The target was a MoaD/ThiS family protein from Alphaproteobacteria.

Target sequence: MAQEREVTLYGKLADPMGALVRVGGGEHEEPVCAVRARVAALEPRLGELLADPRVRACIDGTMATDGALVGPGHSVEFIPVVSGG

Starting binder sequence: NKKTAEEELKEAHEQTLEDADIYFYYLKVKFPKYKKIIDEQKKLVKKGIDELYKIFAKKVAKDPSLLQKGKDGLQDFLQKQSQITKAFLDKLAQ

Backbone model:
């Protein structure tokens, strides 16, 4: 069964399309980078924001690299660059 | 540009500190009632990263083949402290 994957976008990542988007691939195990690419393709401004390698992903509340595998039916969260000081 | 093992470890240290800032921002969004506790824990975790970096920097200066162990050690420390912090916050939010 084809399923969408829910993706949560925090902070300024939510400005282009809102805090919650859905993309394809939710029926498969796949790397975070594939999810990032699908979300980036939804809107050019969002794509520019996600291209920054400092935008990190979480899977089920745990920080993940772009190579980490996301299981079927699991969601991904993207966290914006934060200004340290 | 060729980087020394010491320069690569310094970059890994800086990246690990940035990852801590990012993850603890995420925790503050998830647990807005506990922002002060989260900020205090972030300071302690970052201090621990600095201390671990000083240990690995001395080891890598003497033996550059230990570079990857140092990088992994910094990230493993952050990962463990992050998991402990989230589990604590989950219990508080019950």
């Amino acid at each position: 069964m084809a399923q969408e994957r829910e993706v949560t976008l925090y902070g300024k990542l939510a400005d282009p399309m809102g805090a919650l988007v859905r993309v394809g691939g939710g029926e498969h195990e796949e790397p975070v980078c594939a999810v990032r690419a699908r979300v980036a393709a939804l809107e050019p401004r969002l794509g520019e924001l996600l291209a920054d390698p400092r935008v990190r992903a979480c899977i089920d509340g745990t920080m993940a690299t772009d190579g980490a595998l996301v299981g079927p039916g699991h969601s991904v969260e993207f966290i914006p660059v934060v200004s340290g000081g | 540009n060729k980087k020394t093992a010491e320069e690569e470890l310094k970059e890994a240290h800086e990246q690990t500190l940035e990852d801590a800032d990012i993850y603890f921002y995420y925790l503050k969004v998830k647990f807005p009632k506990y922002k002060k506790i989260i900020d205090e824990q972030k300071k302690l975790v970052k201090k621990g990263i600095d201390e671990l970096y000083k240990i690995f920097a001395k080891k890598v200066a003497k033996d550059p083949s230990l570079l990857q162990k140092g990088k992994d050690g910094l990230q493993d420390f952050l990962q463990k402290q992050s998991q402990i912090t989230k589990a604590f916050l989950d219990k508080l939010a019950q």

All structures and binding outcomes described here were computed, and none was measured.

## Mutant 1: Ile22 to Met

Replacing the binder's Ile22 with Met was expected to leave binding about unchanged. In the first helix, Ile22 packed against the target's Arg56 and Ile79. Methionine also reached Val55, without evident benefit, so the starting design remained the baseline.

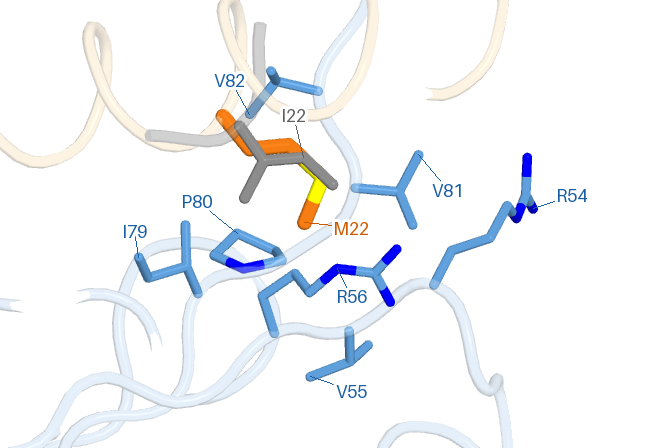
Ile22 to Met near target Val55, Arg56 and Ile79, with the old side chain gray, the new one orange and target residues blue. Here and below, any dashes link polar atoms that lie close in one sampled model; some don't hold up in repeat predictions, and the text doesn't count them.

## Mutant 2: Tyr26 to Arg

Changing Tyr26 to Arg was expected to hurt greatly. The tyrosine lay against the target's Tyr10, Cys58, Gly61, Glu77 and Ile79 and hydrogen-bonded to Glu77. The mutant had no reliable binding pose, suggesting that a charge complementary to Glu77 could not substitute for the ring.

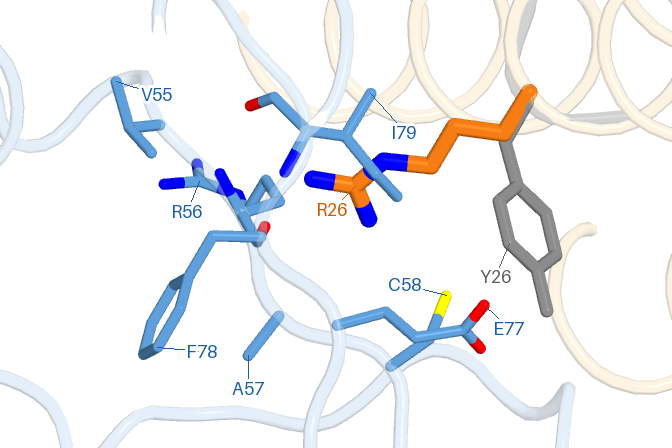
Tyr26 to Arg, overlaid on the baseline pose, near target Cys58, Glu77 and Ile79.

## Mutant 3: Lys86 to Ala

Lys86 to Ala, in the third helix, was expected to hurt severely. Lysine had rested on the target's Gly61, and the model could not place the mutant with confidence. That modest contact did not explain so large an effect.

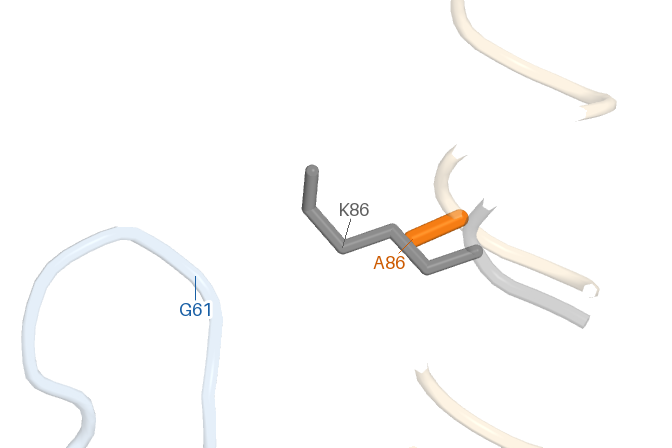
Lys86 to Ala beside target Gly61.

## Mutant 4: Lys30 to Val

With Lys30 changed to Val, binding was expected to suffer badly. Lysine formed a salt bridge with the target's Glu77, which a short, uncharged valine could not reproduce. No dependable pose emerged.

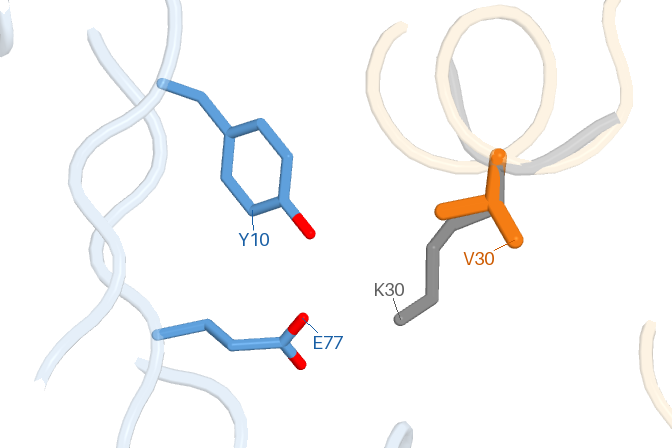
Lys30 to Val near target Tyr10 and Glu77.

## Mutant 5: Gln79 to Val

Replacing the binder's Gln79 with Val was expected to hurt. This third-helix glutamine only grazed the target's Thr62 and Met63, yet the mutant's placement was uncertain. Valine's poor fit to helices may have contributed.

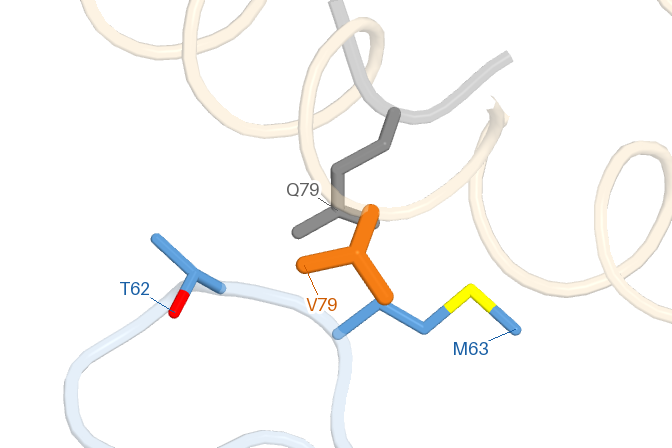
Gln79 to Val near target Thr62 and Met63.

## Mutant 6: Lys30 to Arg

Lys30 to Arg was expected to hurt binding. It preserved the positive charge facing the target's Glu77 but yielded no trustworthy pose, so charge alone apparently did not suffice in this design.

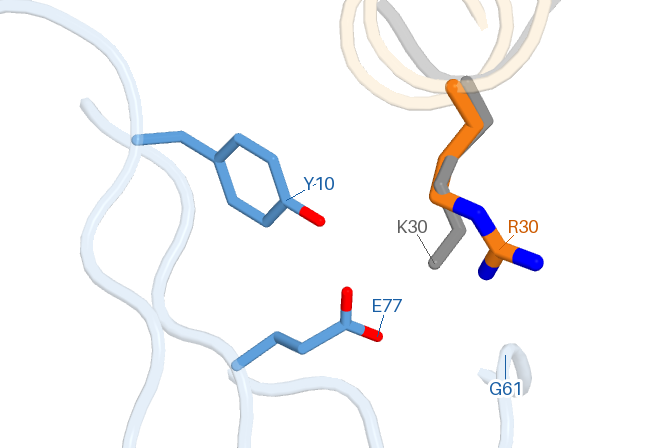
Lys30 to Arg near target Tyr10, Gly61 and Glu77.

## Mutant 7: Tyr25 to Val

Exchanging Tyr25 for Val was expected to hurt greatly. The ring had covered the target's Ile79, Pro80 and Val82. Valine was probably too small to span this nonpolar patch, and the complex could not be modelled reliably.

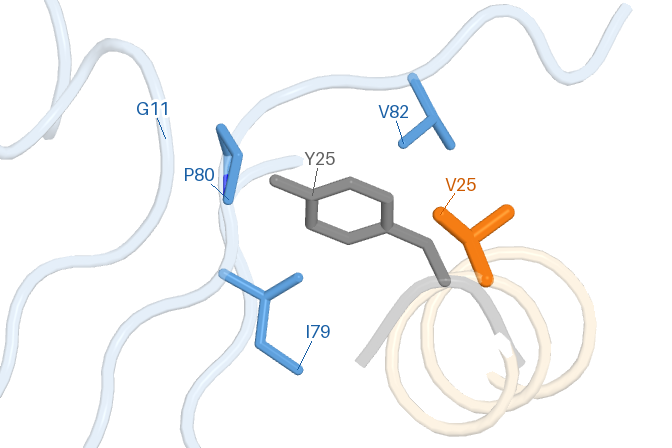
Tyr25 to Val near target Ile79, Pro80 and Val82.

## Mutant 8: Lys86 to Asp

For Lys86 to Asp, the expected effect was a large loss of binding. As with alanine, the pose became uncertain. Both replacements removed the positive charge and the long chain that reached the target's Gly61, and either loss could have mattered.

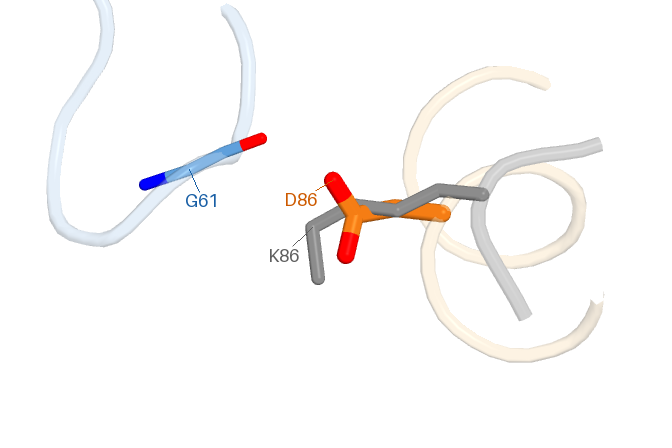
Lys86 to Asp beside target Gly61.

## Mutant 9: Gln75 to Phe

Changing Gln75 to Phe, in the third helix, was expected to help. Glutamine had no lasting contact, whereas the ring packed on the target's Met63 and Thr65, probably burying additional nonpolar surface.

The binder's Gln79 now met target Thr62 and hydrogen-bonded to the Met63 backbone. Binder Ile22 gained target Val81, while binder Tyr26 lost target Gly61. This mutant became the baseline.

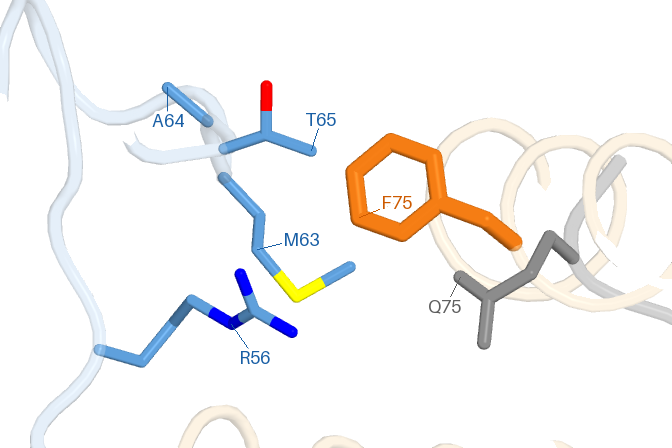
Gln75 to Phe near target Met63, Ala64 and Thr65.

## Mutant 10: Ile22 to Met

Ile22 to Met, now alongside Phe75, was expected to help. Isoleucine touched the target's Ile79 and Val81. The longer, flexible methionine kept these and added Arg54, Val55, Arg56, Pro80 and Val82, although the binder's Glu18 stopped packing on target Arg54.

The same replacement had been neutral earlier, so Phe75 may have settled the binder where methionine's reach was useful. Met22 joined the baseline.

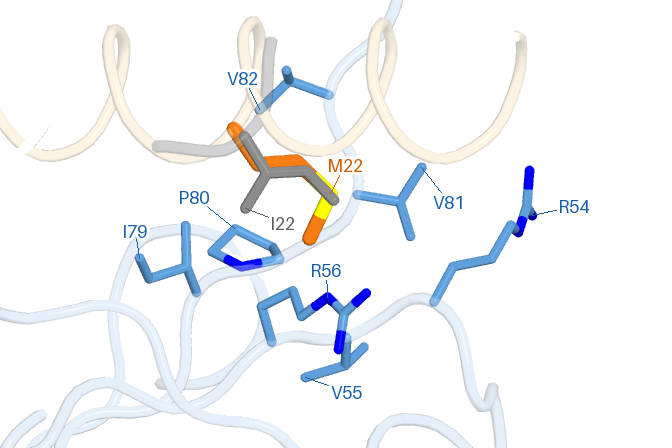
Ile22 to Met among target Arg54 to Arg56 and Ile79 to Val82.

## Mutant 11: Gln83 to Thr

Little change was expected from replacing Gln83 with Thr. Glutamine packed on the target's Thr62, which the shorter side chain only brushed. That contact seemed to contribute little, and the baseline kept Gln83.

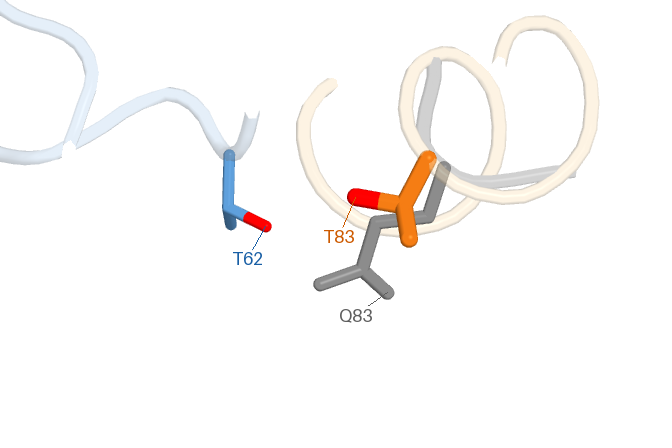
Gln83 to Thr beside target Thr62.

## Mutant 12: Phe75 to Asn

Phe75 to Asn was expected to hurt. The baseline's ring covered the target's Met63, Ala64 and Thr65, but the small, polar asparagine held no persistent contact. Binder Gln79 also stopped packing on target Thr62, while binder Tyr26 regained target Gly61, largely undoing the rearrangement seen in mutant 9.

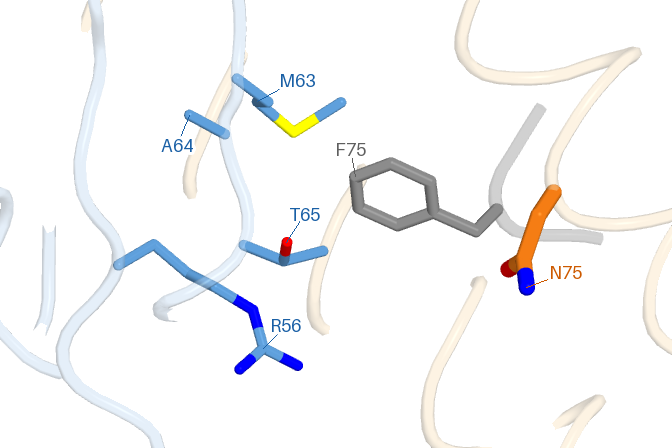
Phe75 to Asn near target Met63, Ala64 and Thr65.

## Mutant 13: Tyr26 to Glu

Substituting Glu for Tyr26 was expected to hurt severely. It removed the ring packed on the target's Tyr10, Cys58 and Ile79 and the hydroxyl bonded to Glu77, leaving no credible pose. Glutamate might have repelled Glu77, but the similar result with arginine pointed to the missing tyrosine as the shared cause.

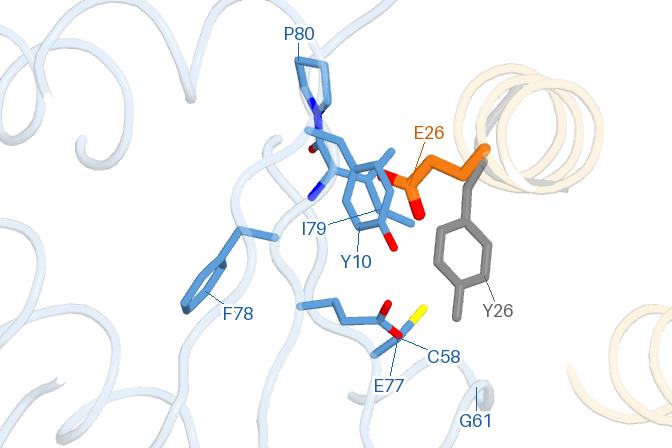
Tyr26 to Glu, overlaid on the baseline pose, near target Tyr10, Cys58, Glu77 and Ile79.

## Mutant 14: Tyr25 to Trp

Replacing Tyr25 with Trp was expected to help. In this baseline, tyrosine packed on the target's Ile79, Pro80 and Val82 and hydrogen-bonded to the Gly11 backbone. Tryptophan gave up that bond but kept the packing and extended it to Tyr10 and Gly11. The broader ring apparently outweighed the lost bond, and Trp25 was carried forward.

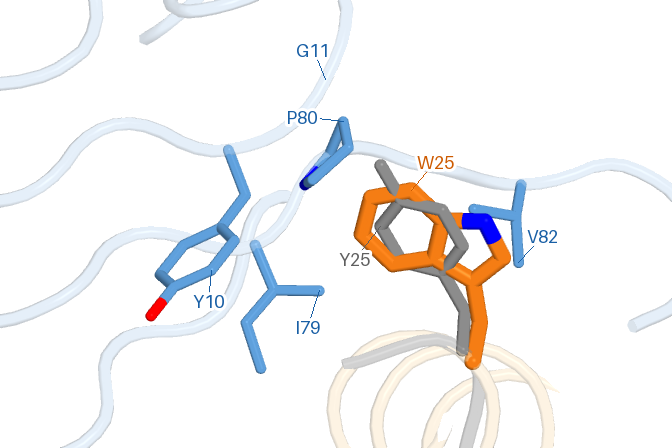
Tyr25 to Trp near target Tyr10, Gly11, Ile79, Pro80 and Val82.

## Mutant 15: Met22 to Ile

Reverting Met22 to Ile was expected to hurt greatly. Methionine contacted the target's Val55, Arg56, Ile79, Val81 and Val82, while isoleucine reached only Ile79. The binder's Asp21, Trp25 and Gln79 also lost packing on target Gly84, Gly11 and Thr62, respectively. New contacts from binder Glu18 and Tyr26 to target Gly85 and Gly61 evidently did not compensate.

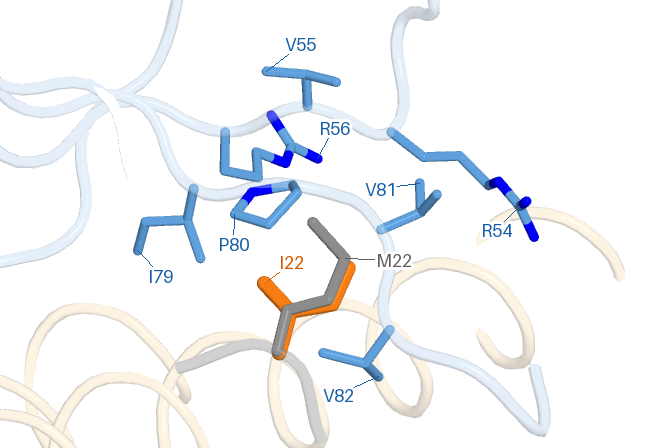
Met22 to Ile near target Val55, Arg56, Ile79, Val81 and Val82.

## Mutant 16: Lys30 to Arg

On this baseline, Lys30 to Arg was expected to make little difference. The salt bridge to the target's Glu77 gave way to glancing contacts with Tyr10, Gly61 and Glu77. Perhaps the added packing elsewhere made the binder less dependent on that bridge than in mutant 6. Lys30 was retained.

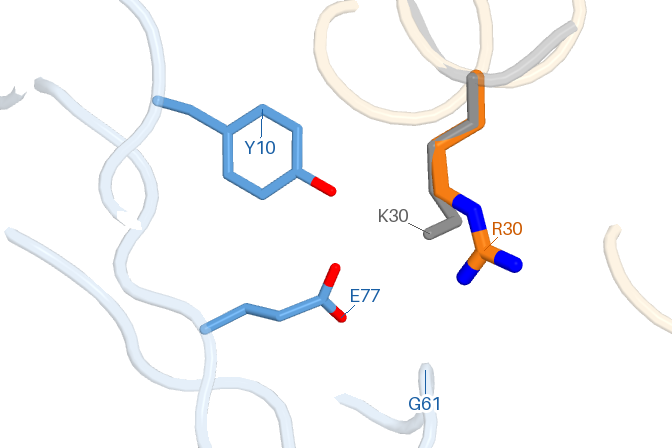
Lys30 to Arg near target Tyr10, Gly61 and Glu77.

## Mutant 17: Asp19 to Tyr

Changing Asp19 to Tyr was expected to hurt. Aspartate both packed on the target's Arg56 and formed a salt bridge with it, whereas neutral tyrosine kept only the packing. The binder's Met22 and Phe75 also lost target Val55 and Met63, respectively, suggesting that the ring disturbed its neighbors.

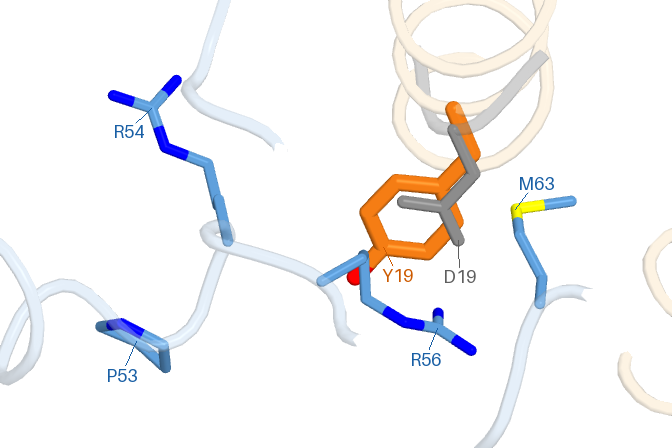
Asp19 to Tyr near target Arg54, Arg56 and Met63.

## Mutant 18: Met22 to Phe

With Met22 replaced by Phe, binding was expected to suffer. The ring kept the target's Val81 and Val82 but missed Val55, Arg56 and Ile79. The binder's Asp21, Trp25 and Gln79 lost the same contacts as in mutant 15. The site seemed to favor a flexible, unbranched chain over greater bulk.

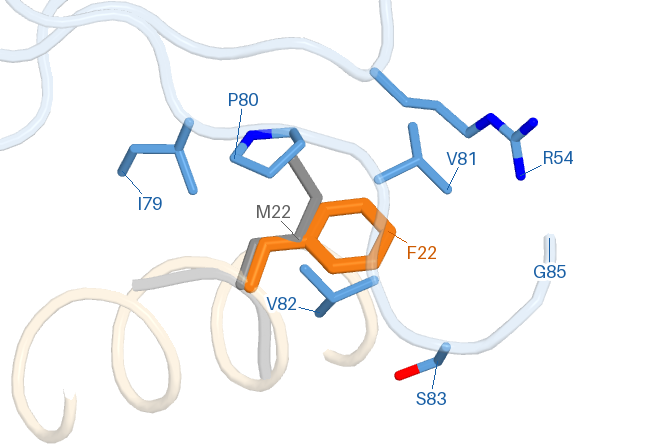
Met22 to Phe near target Ile79, Val81 and Val82.

## Mutant 19: Tyr23 to Asn

Tyr23 to Asn was expected to hurt considerably. Tyrosine packed on the target's Cys58 and Met63 and hydrogen-bonded to the Gly61 backbone. Asparagine was probably too short for either role, and the mutant's pose remained unresolved.

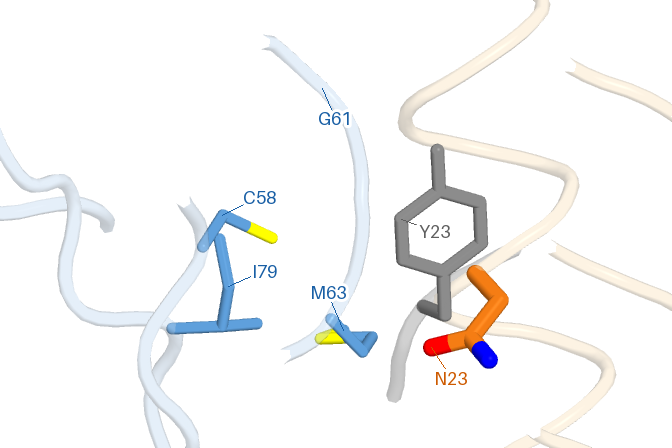
Tyr23 to Asn near target Cys58, Gly61 and Met63.

## The final design

The best design was mutant 14, which combined Gln75 to Phe, Ile22 to Met and Tyr25 to Trp. Its interface was modelled with confidence, and it was predicted to bind far better than the starting design.

Final binder sequence: NKKTAEEELKEAHEQTLEDADMYFWYLKVKFPKYKKIIDEQKKLVKKGIDELYKIFAKKVAKDPSLLQKGKDGLFDFLQKQSQITKAFLDKLAQ

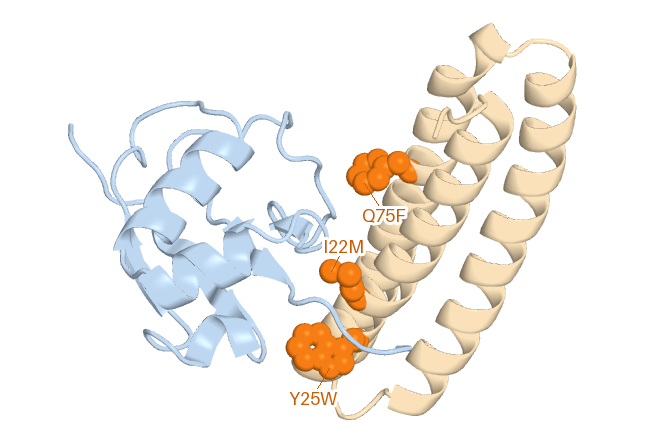
The final complex, with the target pale blue, the binder pale orange and the side chains that differ from the start shown as orange spheres.

## What the target wanted

The predictions favored broad packing by the binder's first helix. Trp25 covered the target's Tyr10, Gly11, Ile79, Pro80 and Val82. Tyr23 and Tyr26 each paired an aromatic ring with a hydrogen bond, to target Gly61 and Glu77 respectively. Once Phe75 was present, position 22 favored flexible methionine, reaching from target Val55 and Arg56 to Val82.

Complementary charges flanked this core, with binder Asp19 facing target Arg56 and binder Lys30 facing target Glu77. Arginine at 30 was tolerated only in the improved design. Binder Glu18 also paired with target Arg54 but was never varied.

On the third helix, the predictions favored a nonpolar ring at 75, over target Met63 to Thr65, along with Gln79 and Lys86, while position 83 tolerated threonine. They argued against small side chains at 23, 25 and 75, charges at 26, isoleucine or phenylalanine in place of Met22, tyrosine at 19, valine at 30 or 79, and alanine or aspartate at 86.